# Designing a minibinder against a Bacillales DUF7669 protein

The target is a DUF7669 domain-containing protein from Bacillales, and the sequence used here may be a single domain of it. Its binding site runs from a helix rich in serine and threonine, across a proline-containing loop, to strands bearing arginine and tyrosine. The binder is a 93-residue minibinder that meets this surface mainly through helices 1 and 5.

Target sequence: MNTVTPKRKETCREEILNTAKSIVKEKQLNEFSIGEVLSYMKKNDTTFSSSTISTHISSRCCINSPNHHAVTYSDFERIRAGVYRLLNI

Starting binder: SEEERFEAEELWINLMFFYDDYRDSLSRELRRVLRRLIERFERRLERGEDAIEDLRELLRVLERIRSENPDLYEDEDFRDVLDDLIDLARALA

In silico complex, binder last:
């Protein structure tokens, strides 16, 4: 057992970003919601909790979050209530 | 304002996910208090009422959750979510 302790292949941020890109591509529209990301990631058996995912989208990865100090990445911009766009397609 | 209302709705959504994820890890008292706050906050948002006092009480409860659960706070995911909620609630209050 000492040689097989696999880590997660992606961080939460990376999984969310890949998911958002897939959603945007499928819709042919650069908009996505927290609910769409959650549904997609659950369908693909994510190990990340809903709260971890939702706070990443709305705060840590969102350039215009009102929580300026938590903003770490410039992945998303909120364009209206619950709806975000990718900054880097 | 409409922008503040949208941001409060996102905070409420994040609180619901936090509660659902962690309610079984909290004491019965904290679970009950947090649930009542979330429900009251929701009602204020639905009615378009001022929620400043609710936000201030929410901050006190979130800080209490942090201080009373030091072992849980060592978990990176819990810590990151809780700290983000506290910071967001501060920004809106």
């Amino acid at each position: 057992m000492n040689t097989v302790t696999p880590k997660r292949k992606e961080t939460c941020r990376e999984e969310i970003l890949n998911t958002a890109k897939s959603i945007v591509k499928e819709k042919q529209l650069n908009e996505f919601s927290i609910g769409e990301v959650l549904s997609y990631m659950k369908k693909n058996d994510t190990t990340f909790s809903s709260s971890t995912i939702s706070t990443h989208i709305s705060s840590r990865c969102c350039i215009n979050s009102p929580n300026h100090h938590a903003v770490t990445y410039s992945d998303f911009e909120r364009i209206r209530a619950g709806v975000y766009r990718l900054l880097n397609i | 304002s409409e922008e503040e209302r949208f941001e409060a709705e996102e905070l409420w959504i994040n609180l619901m996910f936090f509660y659902d994820d962690y309610r079984d890890s909290l004491s019965r008292e904290l679970r009950r208090v947090l649930r009542r706050l979330i429900e009251r906050f929701e009602r204020r948002l639905e009615r378009g009422e001022d929620a400043i006092e609710d936000l201030r009480e929410l901050l006190r409860v979130l800080e209490r959750i942090r201080s009373e659960n030091p072992d849980l706070y060592e978990d990176e995911d819990f810590r990151d979510v809780l700290d983000d909620l506290i910071d967001l609630a501060r920004a809106l209050a």

Every structure and binding outcome described here is computed, and none is measured. Each candidate makes one substitution in the current lead, meaning the best design so far, and is compared with it.

## Helix 1 along the target surface

The first candidate, F6D, is predicted to bind far worse than the starting design. Binder F6 packs against target A81, whereas the aspartate variant yields no reliable docked arrangement. There are therefore no new contacts from which to read a cause.

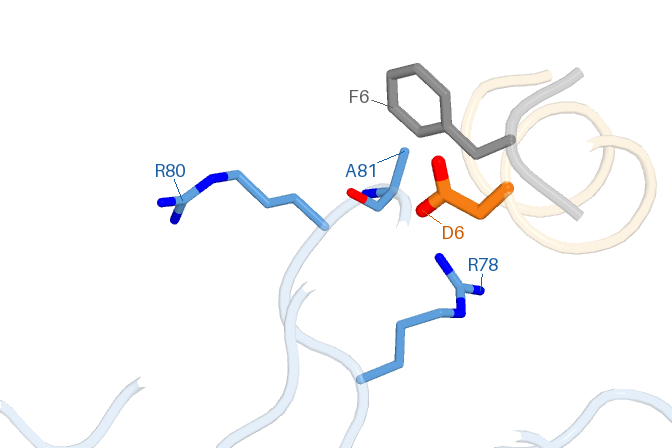
F6D overlaid on the starting pose near target R78, R80 and A81, with the old side chain gray, the new one orange and target residues blue. These views use one predicted model apiece and draw its polar contacts as dashes; some don't hold up in repeat predictions, and the text doesn't count them.

N14T is expected to weaken the complex. Binder N14 hydrogen-bonds to target S54 and S58 and rests against S54 and T55. Threonine keeps only the S54 bond, probably because it is too short to bridge both serines. The salt bridge from binder D84 to target R60 also disappears.

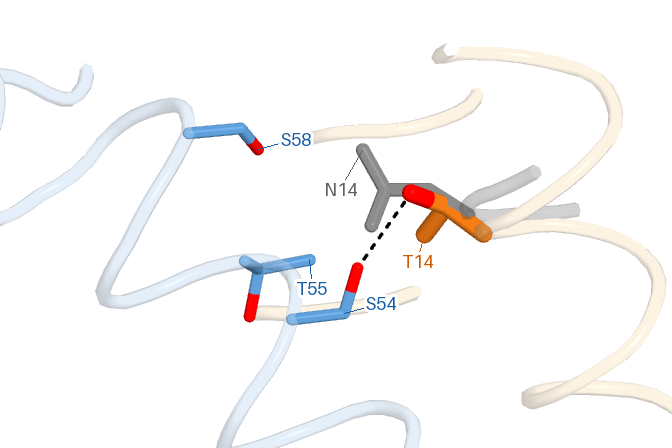
N14T beside target S54, T55 and S58.

With E10Y, the predicted grip loosens sharply. Binder E10 hydrogen-bonds to target Y84 and the backbone of G82, and with tyrosine the binder finds no dependable placement. A bulky, neutral ring may be a poor substitute for a carboxylate in this polar spot.

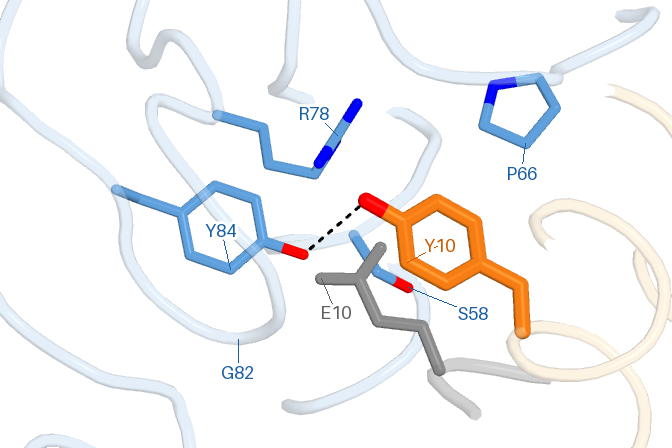
E10Y among target S58, P66, R78, G82 and Y84.

For F17L, predicted binding improves. Binder F17 lies against target L38, S50, S51 and S54, while leucine touches only S50 and S51. Lost contacts do not explain a gain, though a smaller, more flexible hydrophobic group may settle more easily against the helix. This candidate becomes the current lead.

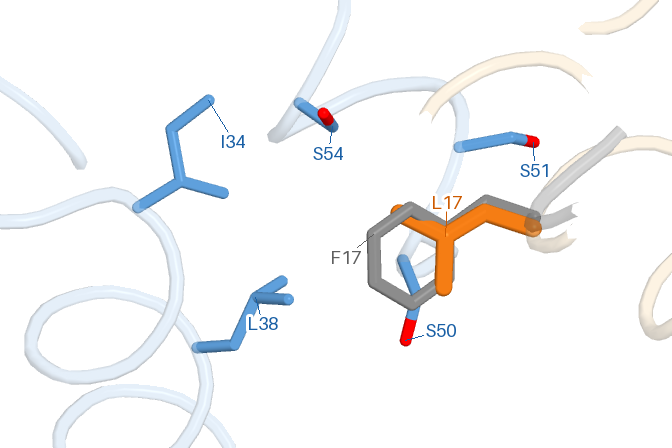
F17L near target I34, L38, S50, S51 and S54.

The binder bearing E7M is predicted to hold the target far less well than the current lead. Methionine preserves the glutamate's packing on target P66 but cannot form its salt bridge with R78. Removing an acid beside that arginine is a plausible cause, and binder L88 also loses touch with target N67.

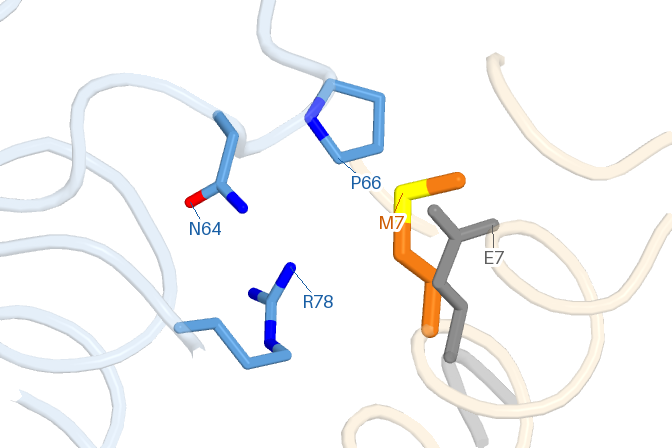
E7M near target N64, P66 and R78.

## Helices 4 and 5 at the interface edge

Modeling suggests that the binder roughly retains its affinity with L92I. Binder L92, in helix 5, only grazes target P66, and isoleucine makes no lasting contact. A few contacts shift elsewhere, but this conservative swap seems to matter little, and it is not kept.

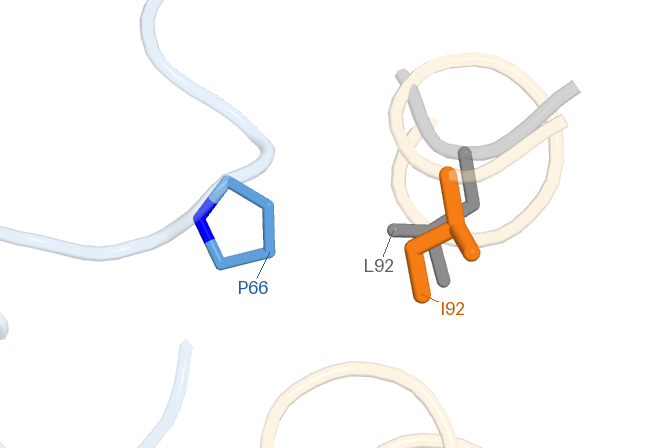
L92I near target P66.

E76H, also in helix 5, comes out worse in the prediction. Neither glutamate nor histidine touches the target consistently, so the contacts offer no explanation. Losing negative charge near an arginine-bearing surface is one possibility.

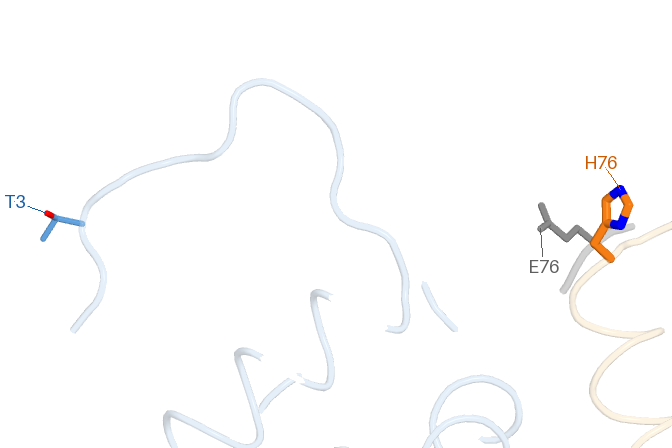
E76H with target T3.

E74S is expected to leave the complex about as strong as before. Binder E74, in helix 4, rests against target M1, and serine gives up that contact. A touch on the very end of the target chain apparently contributes little. The current lead stays.

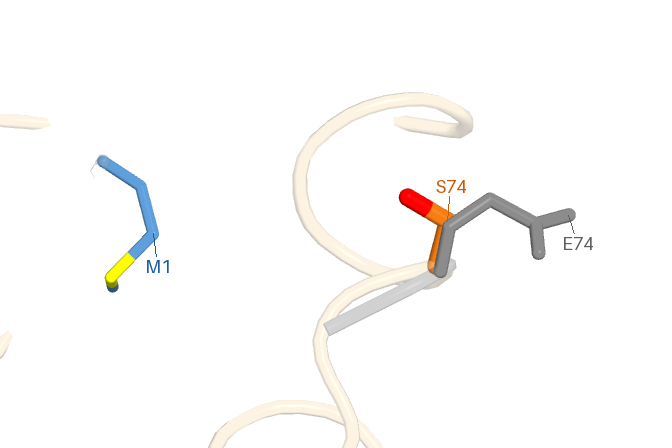
E74S with target M1.

## The serine-rich helix and the neighboring loop

The modeled grip of N14Q is much looser. Glutamine keeps the hydrogen bond to target S54 but loses asparagine's bond to S58 and its packing on T55. The E10 salt bridge to target R78 and the D21 bond to target S49 go as well. The amide is the same, so its extra reach probably spoils the fit.

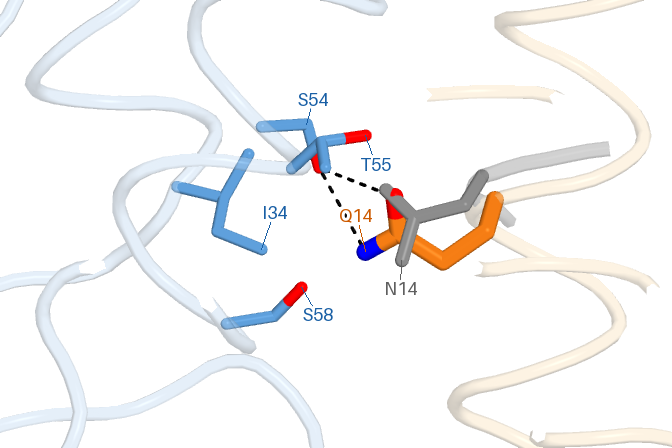
N14Q near target I34, S54, T55 and S58.

With N14V, predicted binding suffers heavily. Valine cannot hydrogen-bond through its side chain and merely brushes target S54, T55 and S58, while binder D80 and D84 lose contacts with target R60. All three replacements at position 14 drop the S58 bond, which suggests that asparagine's length and polarity are both needed.

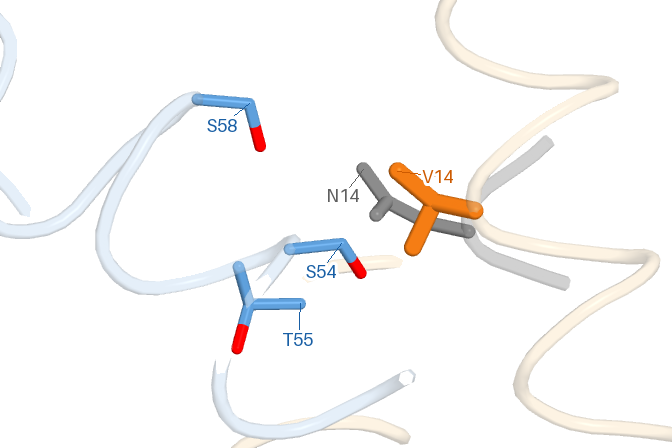
N14V beside target S54, T55 and S58.

The A91V binder is predicted to stick less well than the current lead. Binder A91, in helix 5, sits against target P66 and N67, yet the larger valine only skims P66. Binder D87 also loses its packing on N67. The branched side chain may keep the helix from lying close to this loop.

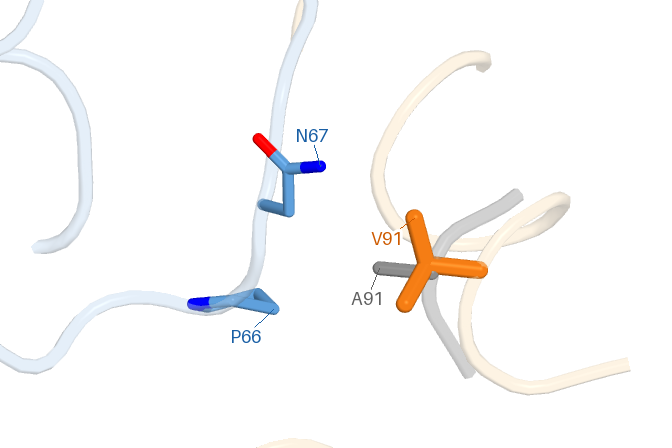
A91V beside target P66 and N67.

Modeling indicates a large loss of affinity with D84K. Binder D84 packs on target S59 and forms a salt bridge with R60. Lysine packs on T55 and S59 and hydrogen-bonds to S58, but replaces an attractive charge with a likely repulsive one. Helix 1 is affected too, losing its E7 bridge to target R78 and its E10 bond to target Y84.

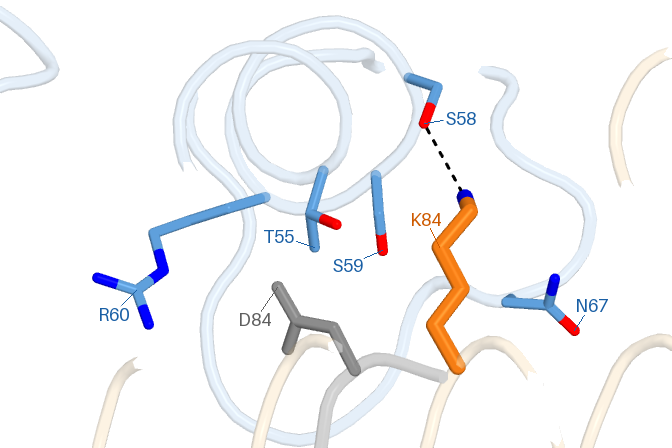
D84K among target T55, S58, S59, R60 and N67.

L17T yields worse predicted binding. Threonine keeps leucine's contacts with target S50 and S51 and adds S54, but binder D80 and D84 lose contacts with target R60. Taken with F17L, this suggests that position 17 suits a medium-sized hydrophobic side chain better than a large aromatic or a small polar one.

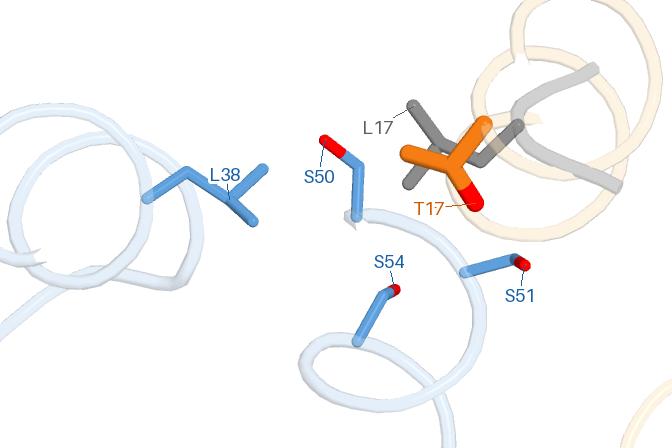
L17T near target L38, S50, S51 and S54.

D84Y is expected to weaken the complex. Tyrosine spreads over target T55, S58, S59 and N67 but gives up the aspartate's salt bridge with R60, and a new bridge from binder E76 to R60 does not make up the difference. A neutral residue costs less here than lysine, consistent with a preference for negative charge.

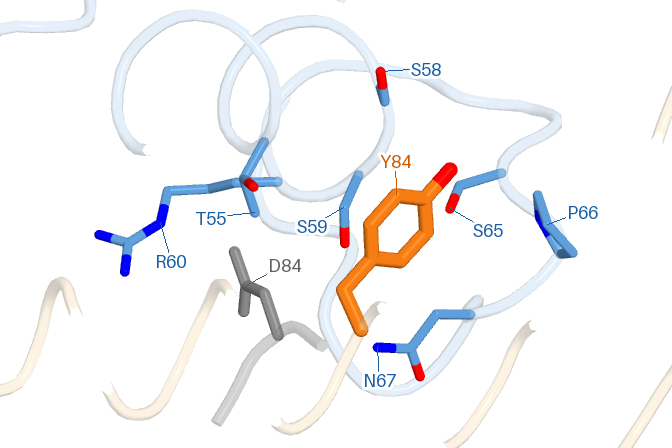
D84Y among target T55, S58, S59, R60, P66 and N67.

The predicted grip of L85S slackens greatly. Neither side chain makes a persistent target contact, yet binder E7, N14 and D80 lose interactions with target R78, T55 and R60, respectively. The leucine may support the binder's own core, keeping helices 1 and 5 aligned. The current lead still carries F17L alone.

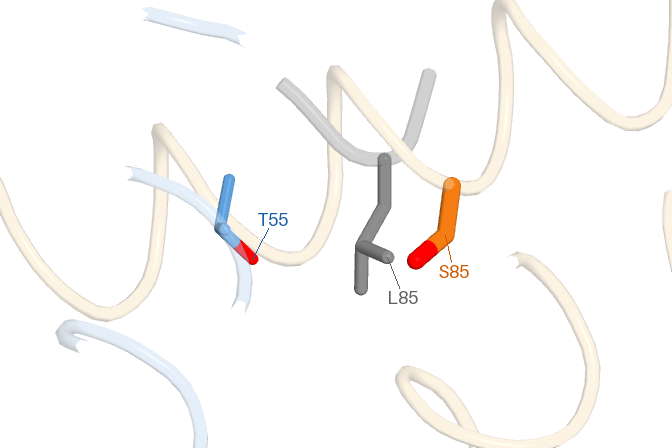
L85S with target T55.

## The target segment from R78 to Y84

When F6D is made again, now alongside F17L, predicted binding improves. Phenylalanine packs on target A81, while aspartate packs on both R80 and A81. Binder E9 gains contact with A81, and binder E10 trades its salt bridge with target R78 for packing on R78 and Y84. An acid plausibly suits these arginines, but the contacts do not explain why the same substitution fares so differently with phenylalanine at position 17. The candidate becomes the current lead.

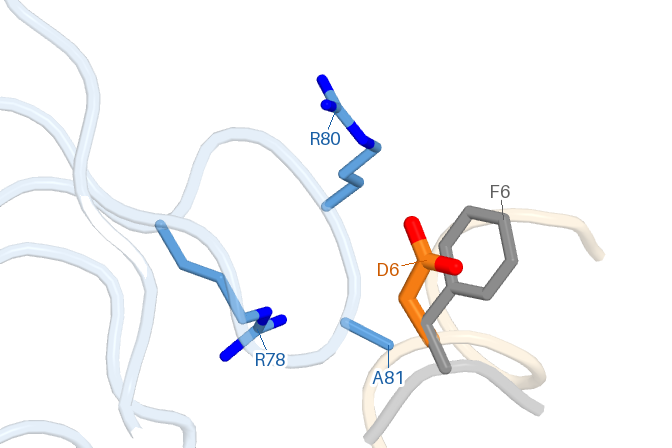
F6D near target R78, R80 and A81.

The binder carrying E9Q is predicted to hold about as well as the current lead. Glutamate and glutamine both rest against target A81, so the charge at position 9 seems dispensable. Binder D84 loses its packing on target T55 at no evident cost. The substitution is not kept.

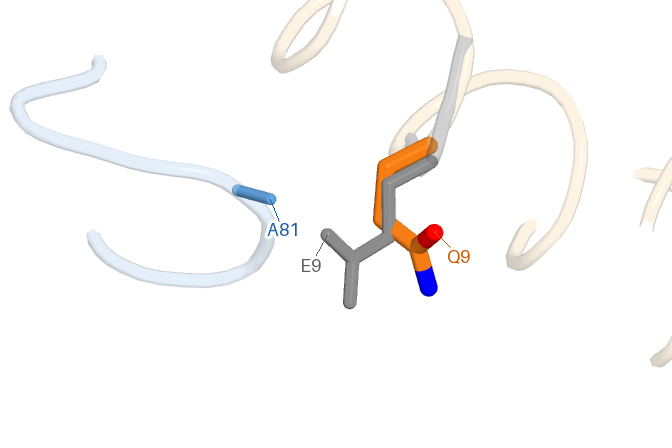
E9Q beside target A81.

Modeling suggests that the binder gains affinity with E10D. Aspartate keeps the hydrogen bonds to target Y84 and the G82 backbone. It gives up glutamate's packing on S58, R78 and Y84, but forms a salt bridge with R78 and touches A81. The shorter side chain probably places its carboxylate where it can serve all three polar partners, and the substitution is kept.

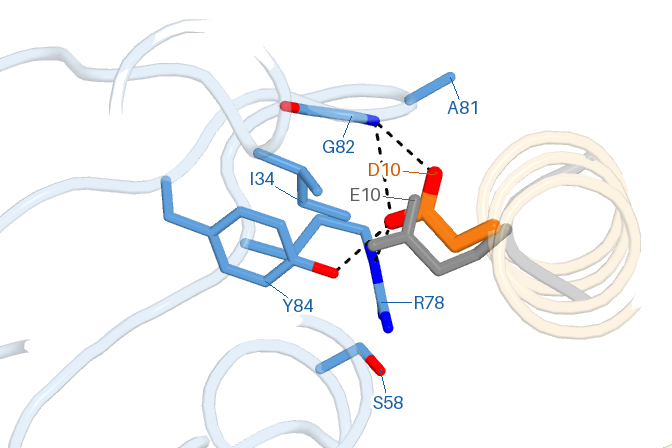
E10D among target I34, S58, R78, A81, G82 and Y84.

## The assembled complex

The best design overall combines F17L, F6D and E10D. It is predicted to bind far better than the starting design, and its modeled interface is confident.

Final binder: SEEERDEAEDLWINLMLFYDDYRDSLSRELRRVLRRLIERFERRLERGEDAIEDLRELLRVLERIRSENPDLYEDEDFRDVLDDLIDLARALA

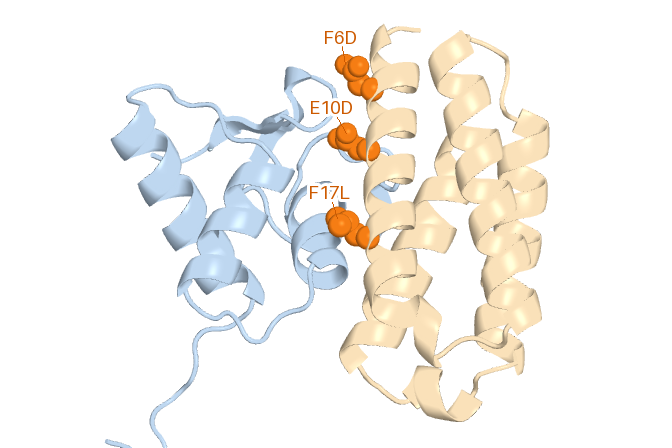
The whole final complex, with the target pale blue, the binder pale orange and side chains that differ from the start as orange spheres.

## What this target wants from a binder

The predictions favor acids facing the target's arginines. Binder D10 pairs with target R78 while bonding to G82 and Y84, and binder D80 and D84 pair with target R60. Aspartate at position 6 is favored only in the background containing L17. Binder E7 is preferred over methionine, although in the final model it packs on target P66 without its earlier salt bridge.

Along the serine-rich helix, the models favor asparagine at position 14, bridging target S54 and S58, and leucine at 17, which ends up against target L38, S50 and S51. Binder A91 suits the close approach to target P66. Binder D21, V81, D87 and L88 complete the interface, but no candidate tests them.

The predictions argue against tyrosine at position 10, lysine or tyrosine at 84, threonine at 17, valine at 91 and every tested replacement of N14. Binder L85 and E76 are best retained despite lacking steady target contacts, while positions 9, 74 and 92 tolerate the swaps tried. Throughout, the models reward well-placed charges and hydrogen bonds more consistently than added packing.